Mutating a minibinder against the DNA mimic protein DMP19

The target was the DNA mimic protein DMP19 C-terminal domain-containing protein, possibly just one domain of it. Its site combined a largely helical surface, carrying both hydrophobic and acidic side chains, with neighboring loops.

Target sequence: MNKLQEELQQLLPLDQFDSMSGEEVVGSVAMDLYRAEFATIRECGPELPQVLRDTILIIDLDTELSMSGITGFLENLSGRFLGETTEAMQRIGNDADAEILKNIQHMLSESGVTPEQLRENVNALSEQDVTTTLNTHGQQIHEVLQRVELEAGNLSMQSDNEEVFELLYQYVDTNKDRLKQELEHLLSNSI

Starting binder, 90 residues: MISKEVEKKYNKLMEKLIDFKKNGSDLGVSSDEVIEIVEKLLEQGEEDKALEILEILLKASKKHYIKDEDIQNLMKVIYKKLKWNGVIKR

The predicted pose of the binder on its target:
Amino acid sequence: MNKLQEELQQLLPLDQFDSMSGEEVVGSVAMDLYRAEFATIRECGPELPQVLRDTILIIDLDTELSMSGITGFLENLSGRFLGETTEAMQRIGNDADAEILKNIQHMLSESGVTPEQLRENVNALSEQDVTTTLNTHGQQIHEVLQRVELEAGNLSMQSDNEEVFELLYQYVDTNKDRLKQELEHLLSNSI
Amino acid sequence: MISKEVEKKYNKLMEKLIDFKKNGSDLGVSSDEVIEIVEKLLEQGEEDKALEILEILLKASKKHYIKDEDIQNLMKVIYKKLKWNGVIKR
């Protein structure tokens, strides 16, 4: 059993899975996702069952928006998942937020701003540096991020958070049997 | 009702959080220990104390420009536990 398999068994015990609602599954992931022992799950996007990956991406967007806004999401390692997060929003049925996230991707792409560059700029700061976006990234990127923040202000994830999570709960409920089967398959494949 | 053991651990943690907020240096306690205390506070209905832990970490992080991944992840764990326990509303 590899590290990913061990983490998955701890995060989502399959023996309790049948008795859990979609809301309970989402809550179990959300409450522990950021603990140190789940770092592999946070980093292993393509290897996870799609429903679980989508759940993690939506949870992560909510967390980053709540704590640091869209700029924080983009500056942190989560920013590399903007495209996948857009697709996750589509799959749960939140087409409005998916369109907003696509617009944000377009704004960044047109300006040559990449998550890697934003992260490199953040990592170059010393302890005593002022952490404004202007000081961190320079004028050109700062202006792009200002436009991105205006667009992100329209996200229903921020104004209607409970409604977005109801879509996620329903998505997980609808796909719970598939998720369980995929988890069972992944855990049995110990190569 | 808070047990005496949990109250003692909470009080010691608060001393370290106050120092951390003041100085911005080493927190002096592991993330796992902070999370355990938050979990026990929530189990015992001490929601205001659990919320205060997050608020101090957030204020310290803003005051001292803390970018440490372990501190950021600790705050994220606490935030999600509070949200899913109904302490923080959207």
């Amino acid at each position: 059993m590899n590290k990913l398999q061990e983490e998955l068994q701890q995060l989502l015990p399959l023996d309790q899975f049948d008795s859990m609602s979609g809301e309970e599954v989402v809550g179990s992931v959300a409450m522990d996702l950021y603990r140190a022992e789940f770092a592999t799950i946070r980093e292993c996007g393509p290897e996870l069952p799609q429903v679980l990956r989508d759940t993690i991406l939506i949870i992560d967007l909510d967390t980053e928006l709540s704590m640091s806004g869209i700029t924080g999401f983009l500056e942190n390692l989560s920013g590399r998942f903007l495209g996948e997060t857009t697709e996750a929003m589509q799959r749960i049925g939140n087409d409005a937020d998916a369109e907003i996230l696509k617009n944000i991707q377009h704004m960044l792409s047109e300006s040559g701003v990449t998550p890697e560059q934003l992260r490199e700029n953040v990592n170059a700061l010393s302890e005593q540096d002022v952490t404004t976006t202007l000081n961190t990234h320079g004028q050109q990127i700062h202006e792009v991020l200002q436009r991105v923040e205006l667009e992100a202000g329209n996200l229903s994830m921020q104004s209607d958070n409970e409604e977005v999570f109801e879509l996620l709960y329903q998505y997980v409920d609808t796909n719970k049997d598939r998720l369980k089967q995929e988890l069972e398959h992944l855990l049995s494949n110990s190569i | 009702m808070i047990s005496k053991e949990v109250e003692k651990k909470y009080n010691k943690l608060m001393e370290k959080l106050i120092d951390f907020k003041k100085n911005g240096s080493d927190l002096g306690v592991s993330s796992d220990e902070v999370i355990e205390i938050v979990e026990k506070l929530l189990e015992q209905g001490e929601e205001d104390k659990a919320l205060e832990i997050l608020e101090i970490l957030l204020k310290a992080s803003k005051k001292h420009y803390i970018k440490d991944e372990d501190i950021q992840n600790l705050m994220k764990v606490i935030y999600k536990k509070l949200k899913w326990n109904g302490v923080i509303k959207r």

The binder's fourth helix lay across target A30, M31, Y34, T63 and M67, while its second helix approached target R35. All structures and binding outcomes here are predictions, with no affinity measurements behind them. Each variant was made from, and compared with, the parent sequence, meaning the best design up to that point. Mutations always refer to the binder.

Variant 1. V77→A was computed to be unfavorable. In the fourth helix, valine had rested against target Y34 and R35, whereas alanine reached only Y34. The position probably needed more bulk than a methyl group to cover both, and a new salt bridge from binder K76 to target D60 did not rescue the variant.

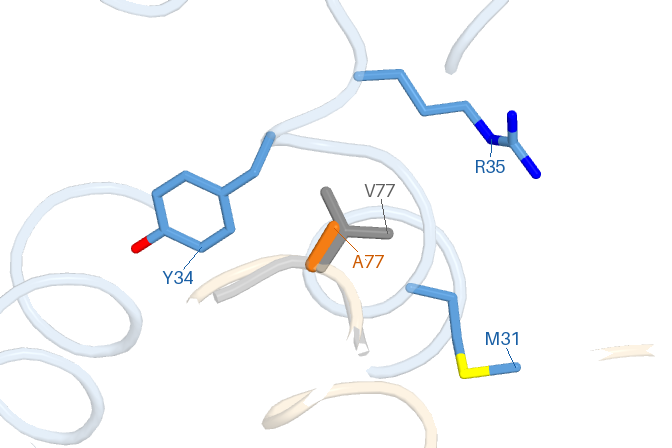
V77→A beside target M31, Y34 and R35, with the old side chain in gray, the new one in orange and target residues in blue. The close-ups each come from a single predicted structure, whose polar contacts are dashed; the text counts only contacts that most of the models share.

Variant 2. K81→L was a poorer predicted binder. This fourth-helix lysine had lain against target M31 and formed a salt bridge with target D32, though near the like charge of R35. Leucine kept only the M31 contact, and binder D32 and I35 also lost hold of target R35. A purely hydrophobic side chain seemed ill suited to this charged patch.

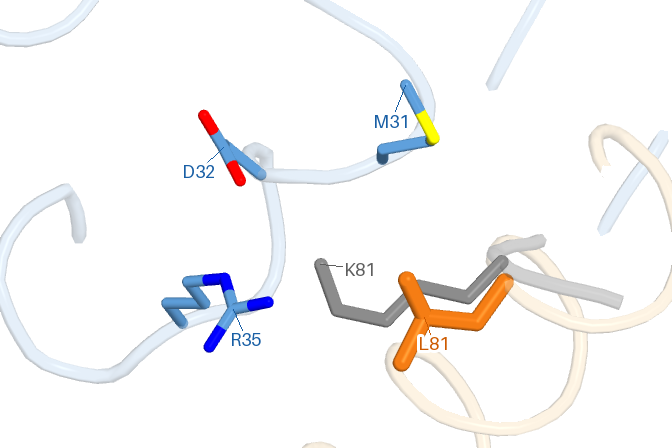
K81→L with target M31, D32 and R35.

Variant 3. D32→Y left predicted binding about the same. The binder's aspartate, in the second helix, had paired with target R35 but sat close to the acidic E37. Tyrosine merely grazed R35. Losing an attraction and a repulsion together may have evened out, and the parent sequence stayed.

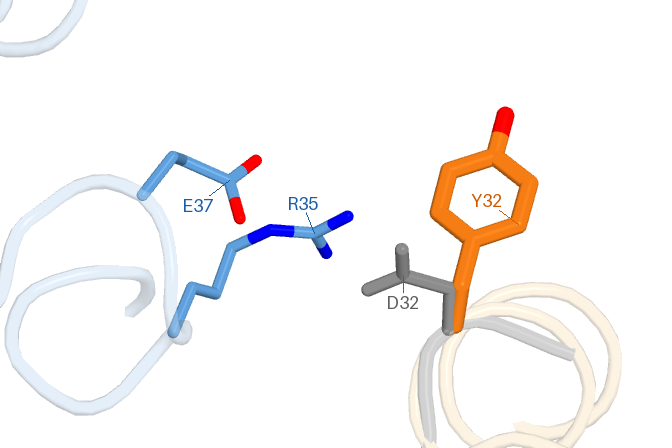
Binder D32→Y near target R35 and E37.

Variant 4. K76→P was strongly disfavored by the calculation. Lysine had stretched across target Y34, T63 and M67 to form a salt bridge with E64. Proline still touched the first three but offered E64 nothing. It also lacks a backbone amide hydrogen, so it may have strained the binder's fourth helix as well.

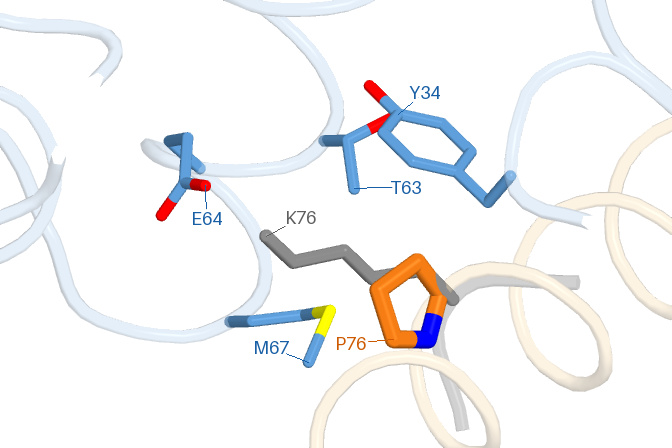
K76→P among target Y34, T63, E64 and M67.

Variant 5. Y65→N/Y79→F came out ahead in the prediction. In a binder loop, Y65 had leaned on target T131, while asparagine lightly brushed S126, E127, D129 and T131. In the fourth helix, phenylalanine gave up tyrosine's hydrogen bond to target S66 but nestled against both S66 and T63. A small polar residue may have suited the target loop, and a plain ring the helical surface, but their contributions could not be separated. Both mutations entered the parent sequence.

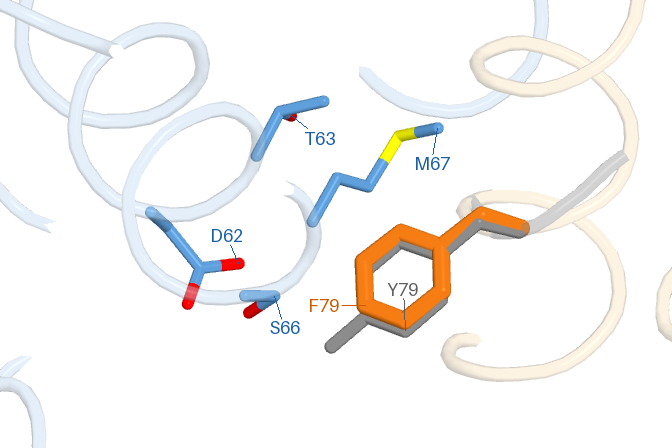
Y79→F with target D62, T63, S66 and M67.

Variant 6. K76→Y made little difference to the prediction and was not kept. Tyrosine preserved the contacts with target Y34, T63 and M67, and both touched and hydrogen-bonded to E64. A long side chain with a polar tip could apparently stand in for lysine without carrying a charge.

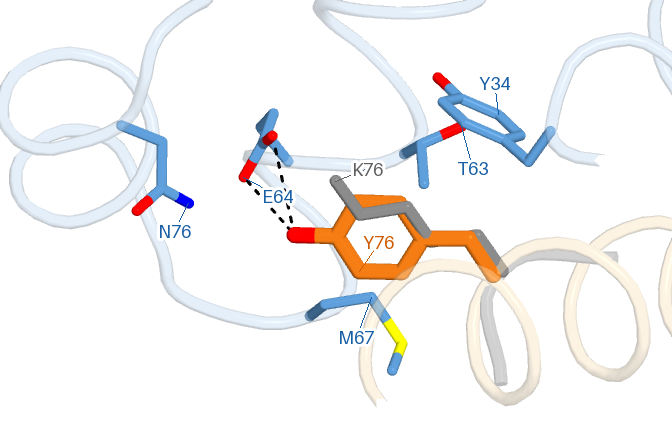
K76→Y against target Y34, T63, E64 and M67.

Variant 7. K76→I was a much poorer predicted binder. Isoleucine retained target Y34 and T63 but reached neither E64 nor M67, and binder M75 lost its M67 contact too. Like proline, it was short and had no polar group for E64, which suggested that reach and hydrogen bonding mattered here.

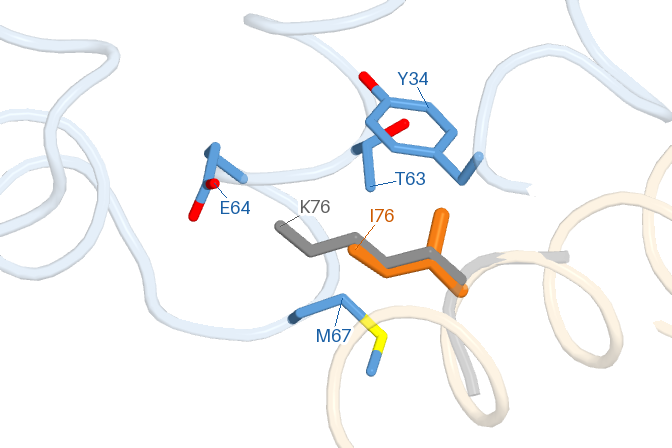
K76→I with target Y34, T63, E64 and M67.

Variant 8. E39→A/N65→Y came out behind in the calculation. Alanine removed a second-helix charge that had sat near the like-charged target D32, and made no lasting contact itself. The restored tyrosine returned to target T131, giving up asparagine's light touches along that loop. Binder R90 gained contacts with target D62, S66 and N161, to no net benefit. The result fitted a preference for N65, although the paired mutations left that unproven.

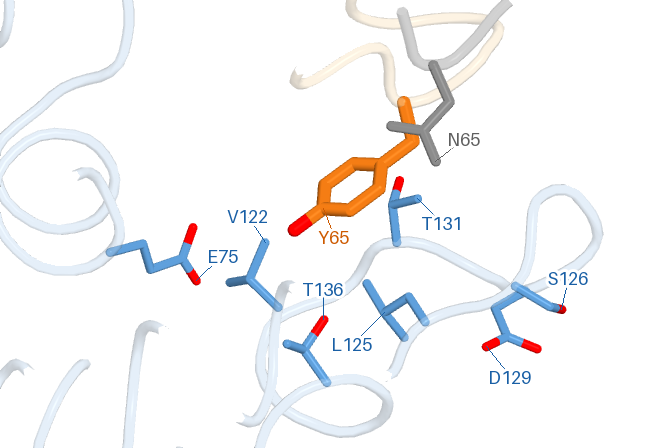
N65→Y by target V122, L125, S126, D129 and T131.

Variant 9. K80→N was favored by the calculation and carried forward. This fourth-helix lysine had contacted target A30 and T63, with a hydrogen bond to T63 and a salt bridge to D62. Asparagine kept the A30 contact and the hydrogen bond but lost the salt bridge, while binder N65 gained a hydrogen bond to the backbone of target E127. Perhaps a compact neutral amide fitted more easily here than a long side chain whose charge is costly to bury.

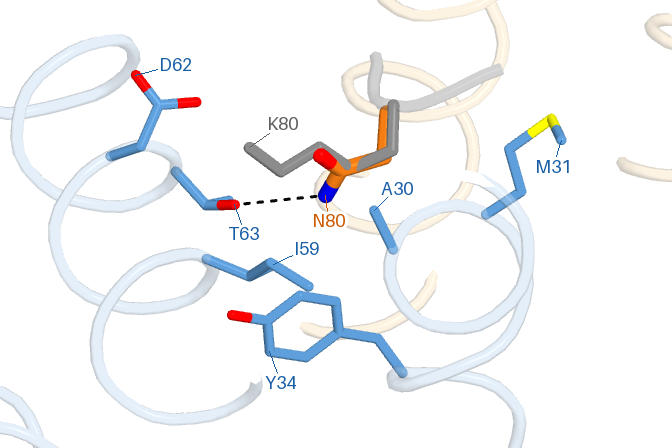
K80→N with target A30, M31, Y34, D62 and T63.

Variant 10. R90→Q was computed to be roughly neutral. The binder's terminal arginine had formed a salt bridge with target E23. Glutamine instead hydrogen-bonded to D62 and S66 and lay against N161. The chain end seemed able to settle in different places about equally well, and R90 remained.

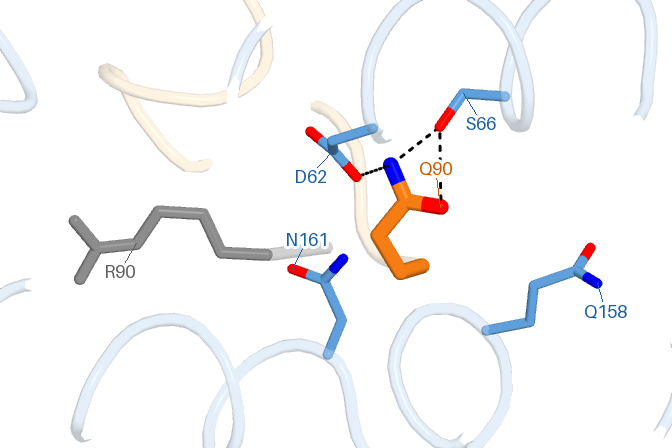
R90→Q near target D62, S66, Q158 and N161, with the old binder superimposed on the new pose.

Variant 11. K76→W/V77→W came out about level in the prediction. W76 covered target Y34, T63, E64 and M67 and hydrogen-bonded to E64, much as tyrosine had. W77 kept valine's contacts with target Y34 and R35 and added a hydrogen bond to the M31 backbone. Meanwhile, binder K81 lost its salt bridge to target D32, and binder M75 and N65 also gave up contacts. These losses may have offset the gains, and neither tryptophan was adopted.

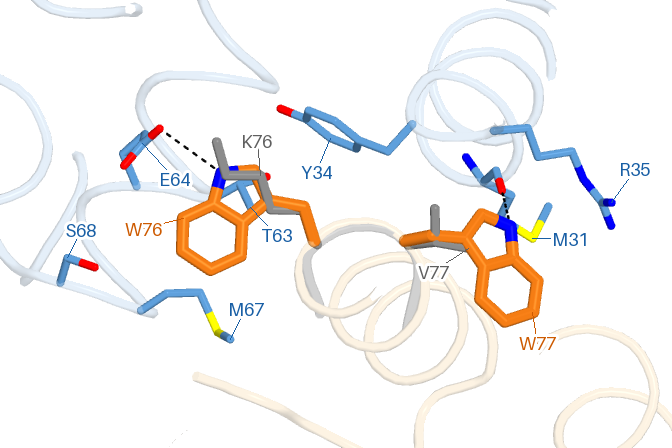
K76→W/V77→W with target M31, Y34, R35, T63, E64 and M67.

Variant 12. N73→I was disfavored in the prediction. Both asparagine and isoleucine rested on target Y34 from the fourth helix, so the contacts did not explain the drop. Isoleucine's branching or lack of polarity might have been responsible.

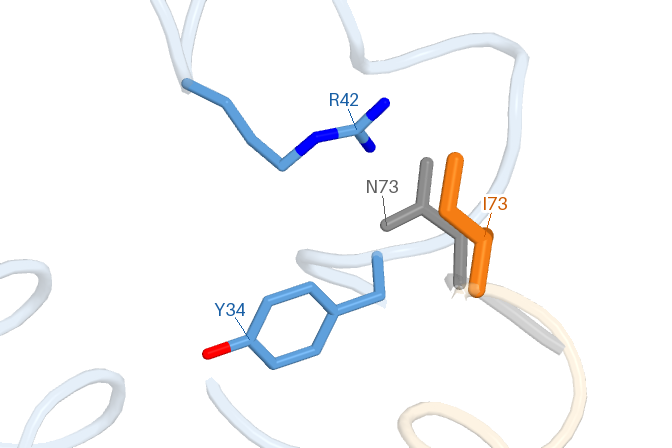
N73→I beside target Y34 and R42.

Variant 13. E39→R was neither favored nor disfavored by the calculation. In this parent sequence, the glutamate formed a salt bridge with target R35, whereas arginine found no stable partner. Tolerance of a charge reversal suggested that the bridge contributed little, and the mutation was not retained.

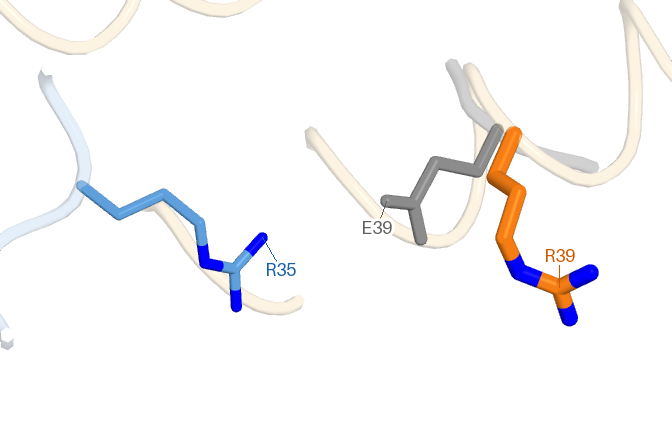
E39→R near target R35.

Variant 14. E39→Q gave a comparable predicted binder, so the parent sequence stood. Glutamine also dropped the salt bridge to target R35, with no other contact changing. This strengthened the inference that the position was peripheral, and that N65→Y had been the likelier liability in variant 8.

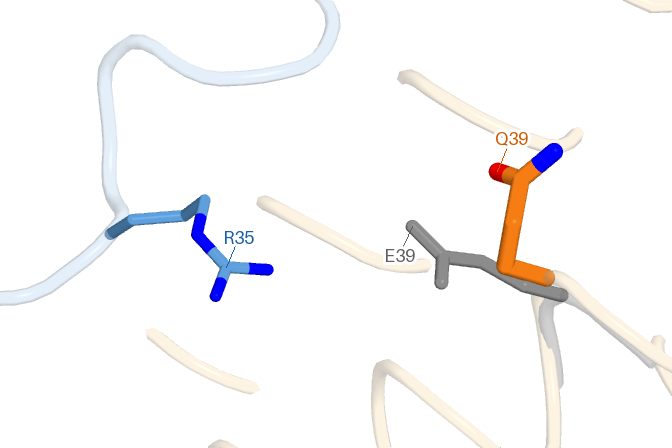
E39→Q near target R35.

Variant 15. K81→E/R90→L had little net computed effect and was not kept. E81 gave up lysine's contacts with target M31 and D32 but paired with R35, formerly a like-charged neighbor. L90 exchanged the salt bridge to target E23 for contact with E162. With acidic and basic partners both nearby, binder position 81 may have accepted either charge, though the two mutations could have masked each other.

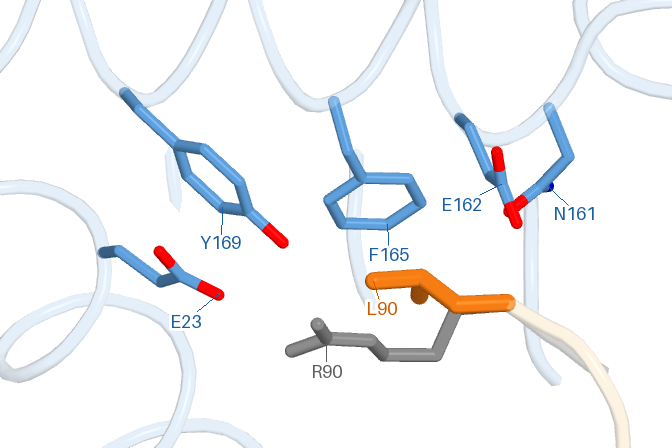
R90→L with target E23, N161, E162, F165 and Y169.

Variant 16. H64→E/N73→I was computed to be unfavorable. At position 64, in the binder's third helix, histidine and glutamate each only skimmed target E127. I73 again lay on target Y34, and binder K67 lost a hydrogen bond to the target L125 backbone. Since N73→I had been disfavored alone, it could account for the result, leaving the effect of H64→E unclear.

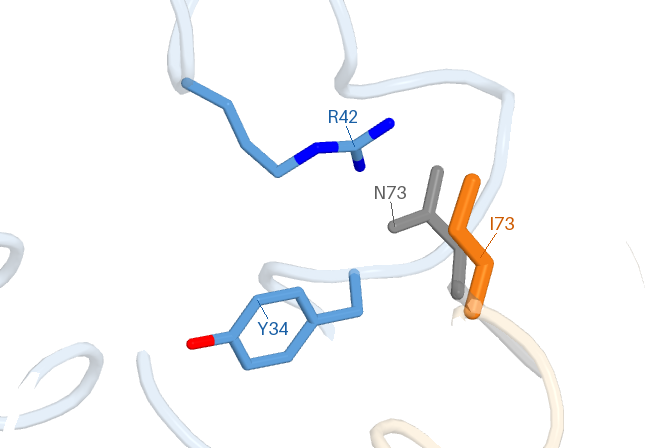
N73→I with target Y34 and R42.

The best design overall was variant 9, carrying Y65→N/Y79→F/K80→N. It was a far better predicted binder than the start, with a confidently modelled interface.

Final sequence: MISKEVEKKYNKLMEKLIDFKKNGSDLGVSSDEVIEIVEKLLEQGEEDKALEILEILLKASKKHNIKDEDIQNLMKVIFNKLKWNGVIKR

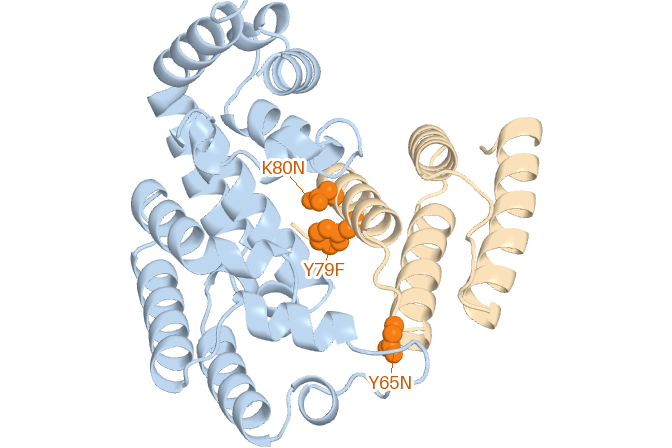
The whole final complex, with the target in pale blue, the binder in pale orange and the side chains that differ from the start as orange spheres.

Against this target, the predictions favored an interface carried by the binder's fourth helix. Position 76 did best with a long side chain that crossed target Y34, T63 and M67 and offered E64 a polar group. Position 77 needed at least valine's bulk against target Y34 and R35. Asparagine was preferred at 73, by target Y34, and at 80, by target A30 and T63, while 81 appeared to want a charge.

The calculation also favored binder F79, on target T63 and S66, together with N65, which in the final model hydrogen-bonded to the target backbone at S126, E127 and D129. Binder K67 bonded to the target backbone at N123 and L125, K83 paired with target D62, and W84 covered target V26, G27, A30, M31 and F165, although these three positions were never varied.

The substitutions to avoid, as predicted, were proline or isoleucine at binder position 76, alanine at 77, isoleucine at 73, leucine at 81 and probably tyrosine at 65. Exchanging the outlying charges at binder positions 32, 39 and 90 for other residues brought no computed gain.